Editing a nanobody against a plant glycosyl transferase domain

The target is a glycosyl transferase family 28 C-terminal domain-containing protein from Embryophyta.

Target sequence: MEDGENDGKRLVFVTVGTTSFDALVKAVVSENVKEELHKRGYTHLLIQMGRGIYSPPKCDGADGSLAVDYFTFSSSIADYIRSASLVISHAGSGSIFETLKLGKPLIVVVNEDLMDNHQCELAEELEERKHLYCARPHTLHQTLTKMELESLVRYTPGDGTPVARIIDRFLGFPDD

Starting nanobody, numbered sequentially along the chain: EVQLVESGGGLVQAGGSLRLSCVASGINVSTRIMAWYRQPPGNERDWVATIFLTYTMYADSVKGRFTVSRDNAKNTLYLQMNSLEPEDTATYYCWDVTDKIWGQGTLVTVSS

Modelled complex:
């Protein structure tokens, strides 16, 4: 049974987890990114900005444009991911794996100001295997214009594939 | 000064319906991300529903039975609960996601 209350409404959920990543927040609300999201049929953009200090402009979408809102923290992040049609996430391993487990299209945006190579390595490995797209704040628009979300390969956790074993190693989970 | 006051809780038989209200002051519910949570006896608070402008989101356990809405003229958030089951027994809280402000809660008891 379909949820008719959101019929025709498509959500983009943006998350930086509990971190500060104002460059991502600024990138997703830039005019060219919002225009591309709208052109692709998305109607709502909801942003978890974590500890960021940049407050994006809100938009109620009454004129038919992309509706935009934001919040800092919530215990229900996994449920927002479940509701989304597209997820744009910082390179946090928890957000990445929750999104992939739920089978949601994913763009990971790398924070150029961080020296945490492990998260960048994970995102790049998953992109090489076609599970997600990886971008930077300044290349996000280009990624959106060129992406083919229907060509992404579904991640299947726990099936013993090489990808699942790589992911389990990064998280410290046993193979079995 | 932000305040959220829930009401409408009570005792209801399984299969019944109940509508909860959350009257806000100090904020405008139309401009906020608003949510309902519930705390079953002896358990943690669980997410129930969120409303973001015209977009609504629901926990799987309540989808199809509960509806979140708001009346901007009355500055009030609603939770319509249908086909209630004993496991829906909980204290229900209204929450302003943006400012992280809780209401005091209203108790719903569903009897078989």
């Amino acid at each position: 049974m379909e949820d008719g209350e959101n019929d025709g409404k498509r959500l983009v959920f943006v998350t930086v987890g509990t971190t500060s990543f104002d460059a991502l927040v600024k990138a997703v609300v830039s005019e060219n990114v919002k225009e591309e999201l709208h052109k692709r049929g998305y109607t709502h953009l909801l942003i978890q900005m974590g500890r960021g200090i940049y407050s994006p402009p809100k938009c109620d979408g009454a004129d038919g444009s992309l509706a935009v809102d934001y919040f800092t923290f919530s215990s229900s992040i996994a449920d927002y991911i479940r509701s989304a049609s597209l997820v744009i996430s910082h390179a946090g391993s928890g957000s990445i794996f929750e999104t992939l487990k739920l089978g949601k299209p994913l763009i990971v945006v790398v924070n150029e100001d961080l020296m945490d190579n492990h998260q960048c390595e994970l995102a790049e490995e998953l992109e090489e295997r076609k599970h997600l797209y990886c971008a930077r704040p300044h290349t996000l628009h280009q990624t959106l214009t060129k992406m083919e979300l229907e060509s992404l390969v579904r991640y299947t956790p726990g099936d013993g594939t090489p990808v699942a074993r790589i992911i389990d190693r990064f998280l410290g989970f046993p193979d079995d | 000064e932000v305040q959220l006051v829930e009401s409408g809780g009570g005792l209801v038989q399984a299969g019944g319906s109940l509508r909860l209200s959350c009257v806000a002051s100090g904020i405008n519910v139309s401009t906020r991300i608003m949510a309902w949570y519930r705390q079953p006896p002896g358990n943690e608070r669980d997410w129930v529903a969120t409303i973001f402008l015209t977009y609504t989101m629901y926990a799987d356990s309540v989808k199809g039975r509960f509806t979140v809405s708001r009346d901007n003229a009355k500055n009030t958030l609603y939770l319509q609960m249908n086909s209630l089951e004993p496991e829906d027994t909980a204290t229900y809280y209204c929450w302003d996601v943006t400012d992280k402000i809780w209401g005091q809660g209203t108790l719903v008891t569903v009897s078989s």

The structures and binding effects described here are computed, not measured, and may be mistaken.

We begin with L53I, in the binder's CDR2 loop. Predicted affinity is much lower. The original leucine rests against D60 in a loop of the target, while with isoleucine the binder finds no reliable placement at all. The two side chains are isomers, so shape may matter here, but the contacts do not explain so large a drop. The starting design remains the running best.

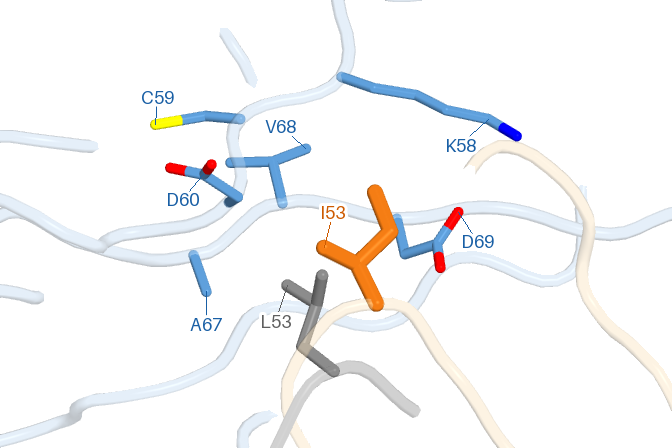
L53I near target D60, A67 and D69, with the old side chain in gray, the new one in orange and the target's residues in blue. These views use one predicted model apiece and draw its polar contacts as dashes; the text follows the consensus of the predictions, so the two can differ.

The next design makes two neighboring CDR2 edits, Y55N/T56H, and is computed to be strongly unfavorable. In the running best, binder Y55 lies against target N6, K9, L11 and H44 and hydrogen bonds to the backbone of S83, while the backbone of binder T56 bonds to target N6. After the edits, the complex cannot be modelled with confidence. A small polar asparagine plausibly covers that patch poorly, though the histidine could also be responsible. We keep neither.

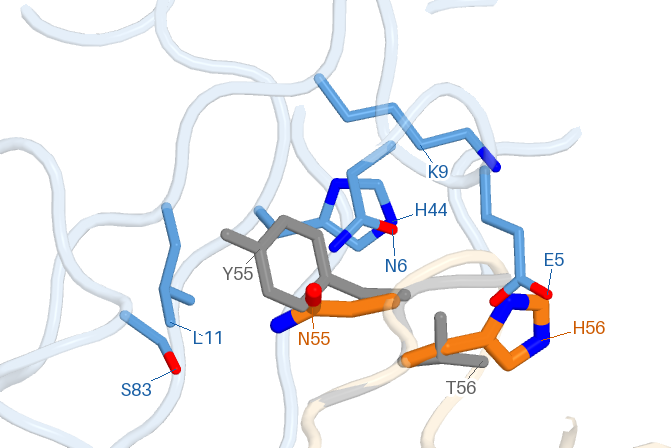
Y55N/T56H laid onto the earlier design's pose, with target N6, K9, L11, H44 and S83.

Over in CDR3, we have T98N, and predicted affinity is higher. The threonine makes no lasting contact, whereas asparagine hydrogen bonds to the backbone of target Y70, in a strand. Its amide extends farther than threonine's hydroxyl, which probably brings that backbone within reach. Elsewhere, binder Y55 picks up target R10, and binder I33 lets go of target F71. This design becomes the running best.

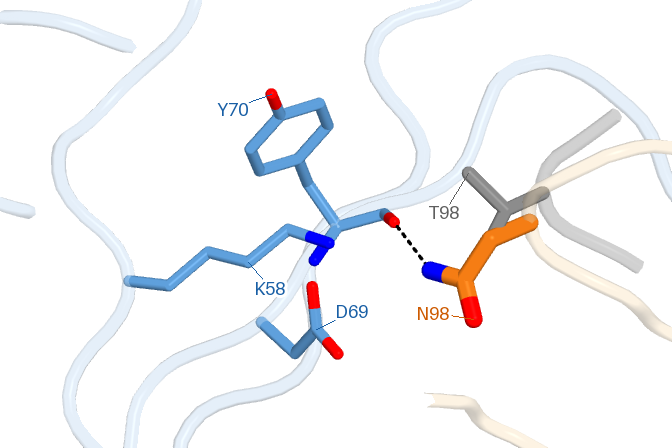
T98N beside target K58, D69 and Y70.

On that background comes Y55F/T56L, which is computed to be highly favorable. Binder F55 covers the same target residues as the tyrosine, N6, K9, R10, L11 and H44, but has no hydroxyl to bond to S83. Binder L56 keeps the backbone hydrogen bond to target N6, gives up the threonine's side-chain bond to it, and adds packing against target E5. Binder T54 also loses a hydrogen bond to target K9.

So the prediction improves even as hydrogen bonds disappear. Exposed polar groups can bond to water instead, and nonpolar packing may be worth more here. This comparison alone cannot divide the credit between the edits, and both go into the running best.

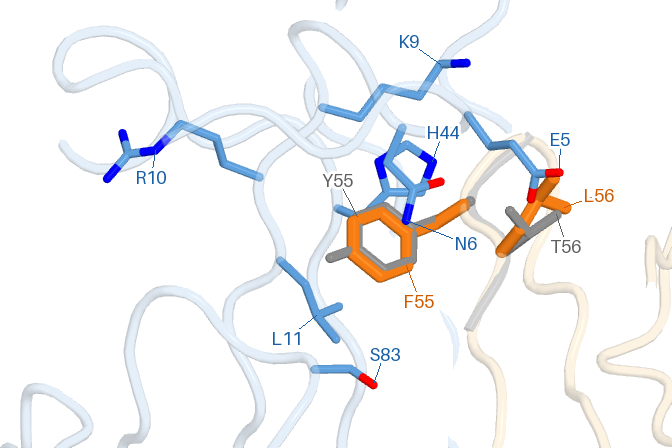
Y55F/T56L with target E5, N6, K9, R10, L11, H44 and S83.

Now take L53A in CDR2. Here predicted affinity is higher. Where leucine leans on target D60, alanine only grazes H44, D60 and A67. The gains appear in its neighbors: binder F52 now reaches target A67, and binder F55 makes a backbone hydrogen bond to target H44. One reading is that a smaller side chain lets the loop settle closer to the target's strands. A53 joins the running best.

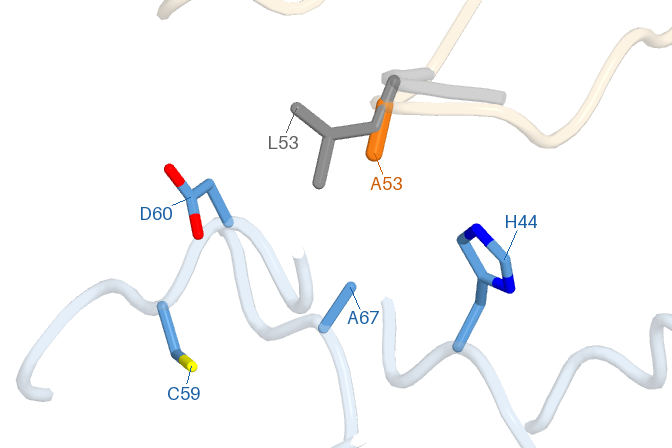
L53A among target H44, D60 and A67.

With F55P, also in CDR2, predicted affinity is far lower. The binder's phenylalanine supplies both broad packing, across target N6, K9, R10, L11 and H44, and that backbone bond to H44. The proline version yields no dependable pose. Proline has less surface to offer, lacks a backbone NH and restricts the loop's shape, and any of these could contribute. F55 stays.

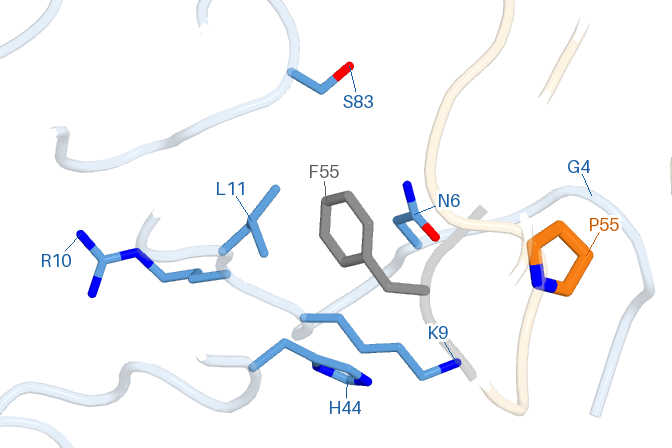
F55P laid onto the earlier design's pose, with target N6, K9, R10, L11 and H44.

The edit N98T restores the original CDR3 residue and is computed to be unfavorable. In the running best, binder N98 hydrogen bonds to target D69 as well as to the backbone of Y70. Threonine makes neither bond and merely brushes target K58 and Y70. The preference for asparagine thus holds with the edited CDR2 too, which supports the idea that its reach matters. We retain it.

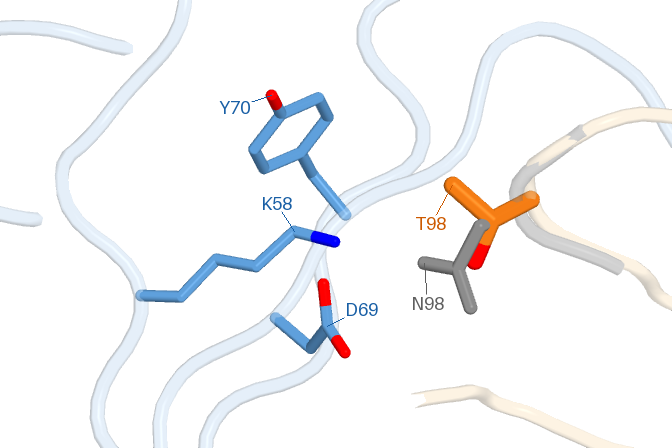
N98T beside target K58, D69 and Y70.

F52I/N98S changes CDR2 and CDR3 together, and the design is computed to be very unfavorable. Binder F52 spreads over the target's strands, touching L11, H44, L45, L46, A67, V68 and D69. Isoleucine holds on to only L46 from that set and adds target Y80. At binder position 98, serine loses the asparagine's bonds and scarcely meets target Y70.

The binder's framework shifts too, with Y37 losing its bonds to target S75 and S76, and W47 leaving S76. New packing by binder I33, F55 and M57 apparently does not compensate. The missing aromatic face is a likely cost, but we cannot separate it from the missing amide. Both edits are dropped.

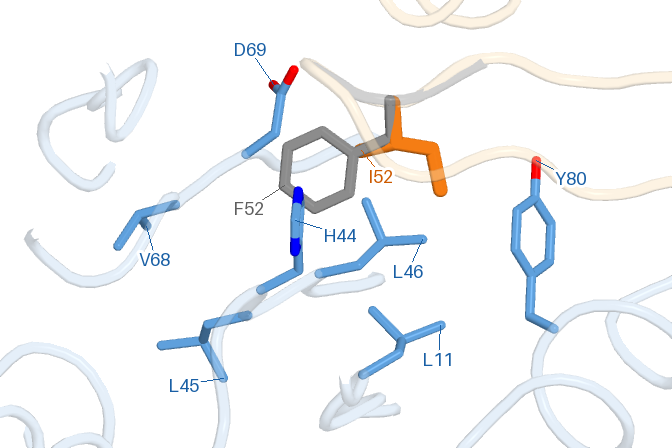
The F52I edit with target L11, H44, L45, L46, V68, D69 and Y80.

Another pairing of CDR2 and CDR3 is F55G/K100L, for which predicted affinity is drastically lower. Binder K100 has only a glancing contact with target T72 and F73, while binder F55 covers the patch around target L11 and H44. With both replaced, no convincing placement emerges. Glycine removes the side chain and makes the loop more flexible, so it is the natural suspect, but K100L is not tested alone. The running best is unchanged.

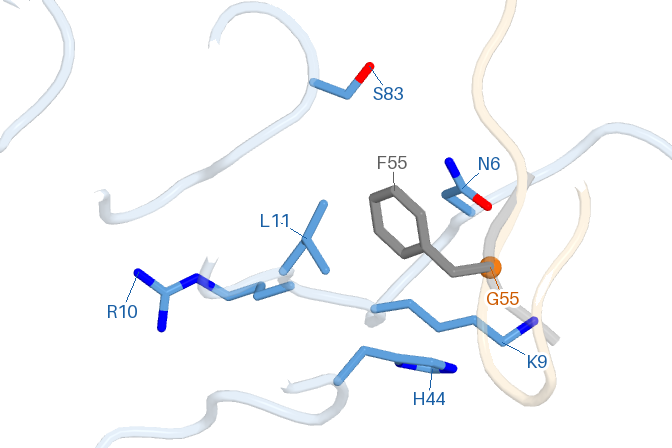
The F55G edit laid onto the earlier design's pose, with target N6, K9, R10, L11 and H44.

Next, F55H puts a different ring at that CDR2 position, and it is computed to be strongly unfavorable. Histidine keeps the backbone bond to target H44, still packs against N6, L11 and H44, and even adds a hydrogen bond to N6. What it loses is the phenylalanine's contact with target K9 and R10. Those residues are charged at their tips but have long hydrocarbon stems, and a smaller, more polar ring seems a poor partner for this surface. We stay with phenylalanine.

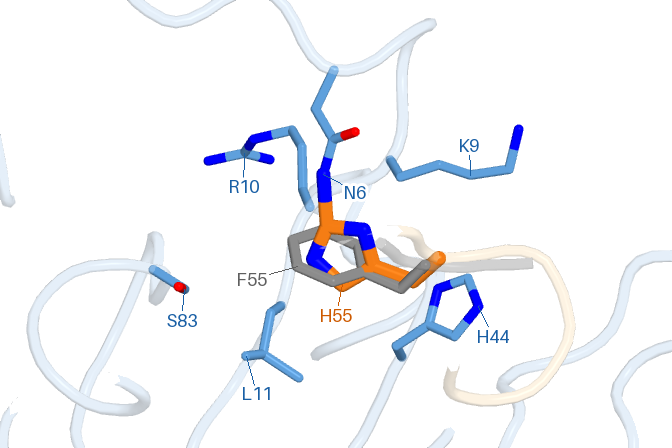
F55H with target N6, K9, R10, L11 and H44.

For A53T, in CDR2, predicted affinity is essentially unchanged. Threonine turns the alanine's faint contacts into a hydrogen bond with target H44 and packing on D60. Meanwhile, binder F55 loses its backbone bond to H44, and binder Y37 its bond to target S75, so gains and losses may cancel. Notice that threonine branches near the backbone just as isoleucine does, so branching alone cannot explain the L53I result. The running best keeps alanine.

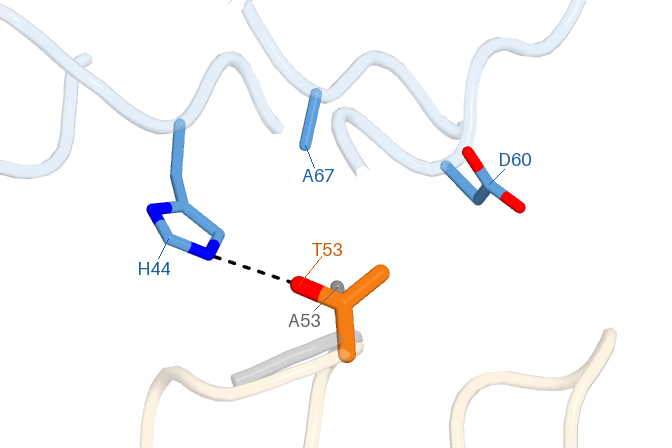
A53T among target H44, D60 and A67.

Moving to CDR1, we have I33R, and predicted affinity is much lower. Isoleucine sits against target L46 and D69. Arginine forms a salt bridge with D69 and touches target F71, but leaves L46. In addition, binder Y37 loses its bonds to target S75 and S76, and binder T50 its bond to target Y80. The long, charged side chain probably disturbs the surrounding fit by more than the salt bridge repays. I33 is retained.

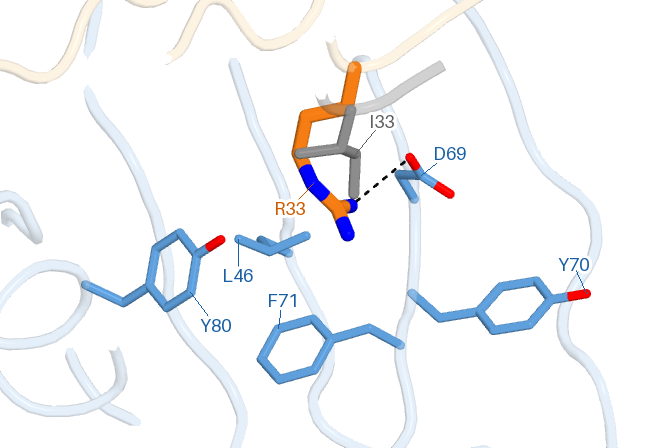
I33R with target L46, D69, Y70, F71 and Y80.

Back in CDR2, F55L is computed to be about neutral. Leucine preserves the packing on target N6, K9, L11 and H44 and the backbone bond to H44, though it misses R10. Binder F52 gains a backbone bond to target H44 and loses contact with L11, and binder Y37 loses its bond to target S75. Set beside histidine, this suggests that nonpolar bulk matters more at position 55 than having a ring. With no clear gain, F55 remains.

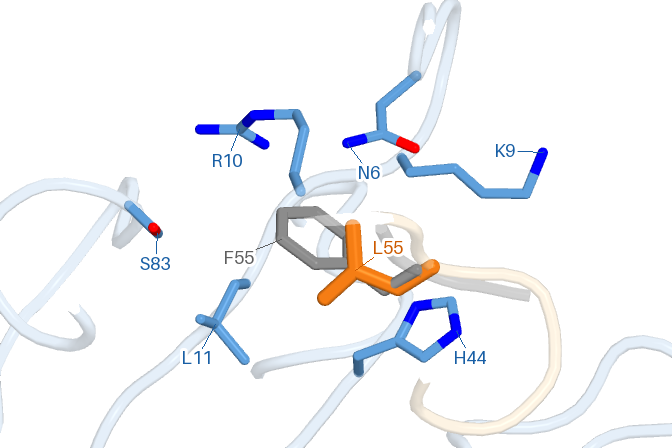
F55L with target N6, K9, R10, L11 and H44.

The edit F55Y returns the original residue to this position, and predicted affinity is about the same. Tyrosine keeps the phenylalanine's contacts and restores the hydrogen bond to the backbone of target S83, for no apparent net benefit. This also helps us interpret Y55F/T56L. If the two rings are interchangeable, that large gain probably comes mainly from T56L, although the present comparison has alanine at binder position 53. The running best stands.

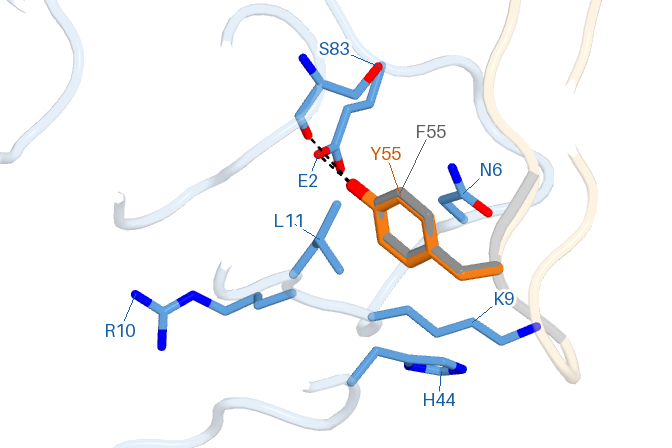
F55Y with target N6, K9, R10, L11, H44 and S83.

Now consider T50Y/K100Q, in CDR2 and CDR3, which is computed to be unfavorable. Binder T50 both packs against and hydrogen bonds to Y80 in a target helix. Tyrosine keeps the packing, but bonds to and rests on target S83, which binder F55 now touches too. Binder Q100 makes firmer contacts than the lysine, bonding to target T72 and packing on F73. Yet framework residues Y37 and W47 lose their hold on the target's S75 and S76 loop. The larger residue at 50 may push the framework away, though neither edit is isolated. Neither is kept.

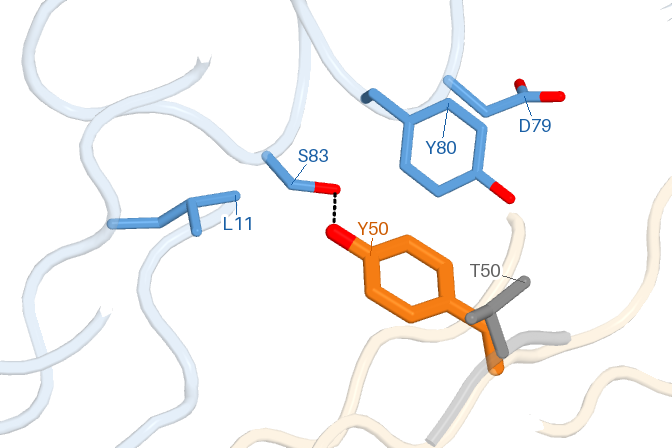
The T50Y edit with target L11, D79, Y80 and S83.

With the CDR2 edit M57F, predicted affinity is lower. Methionine lies against target Y80 and S83, and phenylalanine keeps both while reaching target L11. However, binder F52 loses L11, binder F55 loses target R10, and binder Y37 loses its bond to target S76. The rigid ring appears to compete with its neighbors where the flexible methionine fits among them. M57 stays.

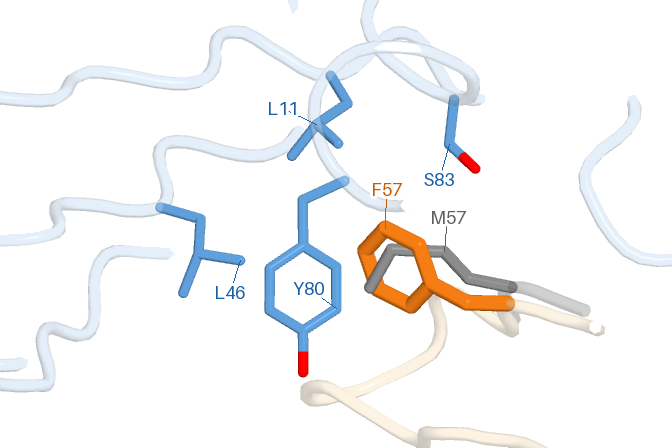
M57F with target L11, L46, Y80 and S83.

The best design overall carries L53A/Y55F/T56L/T98N. Its interface is modelled with confidence, and its predicted affinity is much higher than that of the starting nanobody.

Final sequence: EVQLVESGGGLVQAGGSLRLSCVASGINVSTRIMAWYRQPPGNERDWVATIFATFLMYADSVKGRFTVSRDNAKNTLYLQMNSLEPEDTATYYCWDVNDKIWGQGTLVTVSS

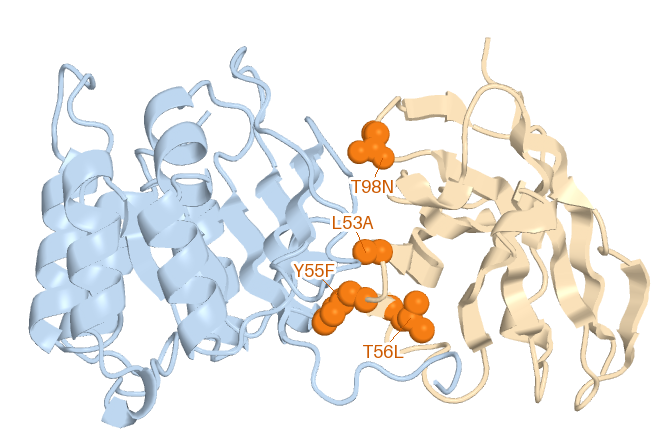
The whole final complex, with the target in pale blue, the binder in pale orange and the side chains that differ from the start as orange spheres.

So what does this target want from a binder? The predictions favor an interface centered on CDR2. Binder position 55 needs a large, mostly nonpolar side chain against target N6, K9, L11 and H44, and phenylalanine, tyrosine and leucine all serve. Binder F52 covers the adjacent strands and looks worth preserving, though it is never changed alone. Position 53 does best with a small residue, alanine or threonine, and leucine appears to suit 56, beside target E5 and N6. In CDR3, asparagine is favored at 98, where it reaches target D69 and the backbone of Y70.

Around that core, the predictions favor keeping binder I33 on target L46, binder T50 and M57 on the helix at target Y80, and framework Y37 and W47 near target S75 and S76. They argue against histidine or proline at binder position 55, and probably glycine or asparagine, as well as isoleucine at 53, arginine at 33 and phenylalanine at 57. On this surface, a new hydrogen bond or salt bridge is expected to help only if the packing around it survives.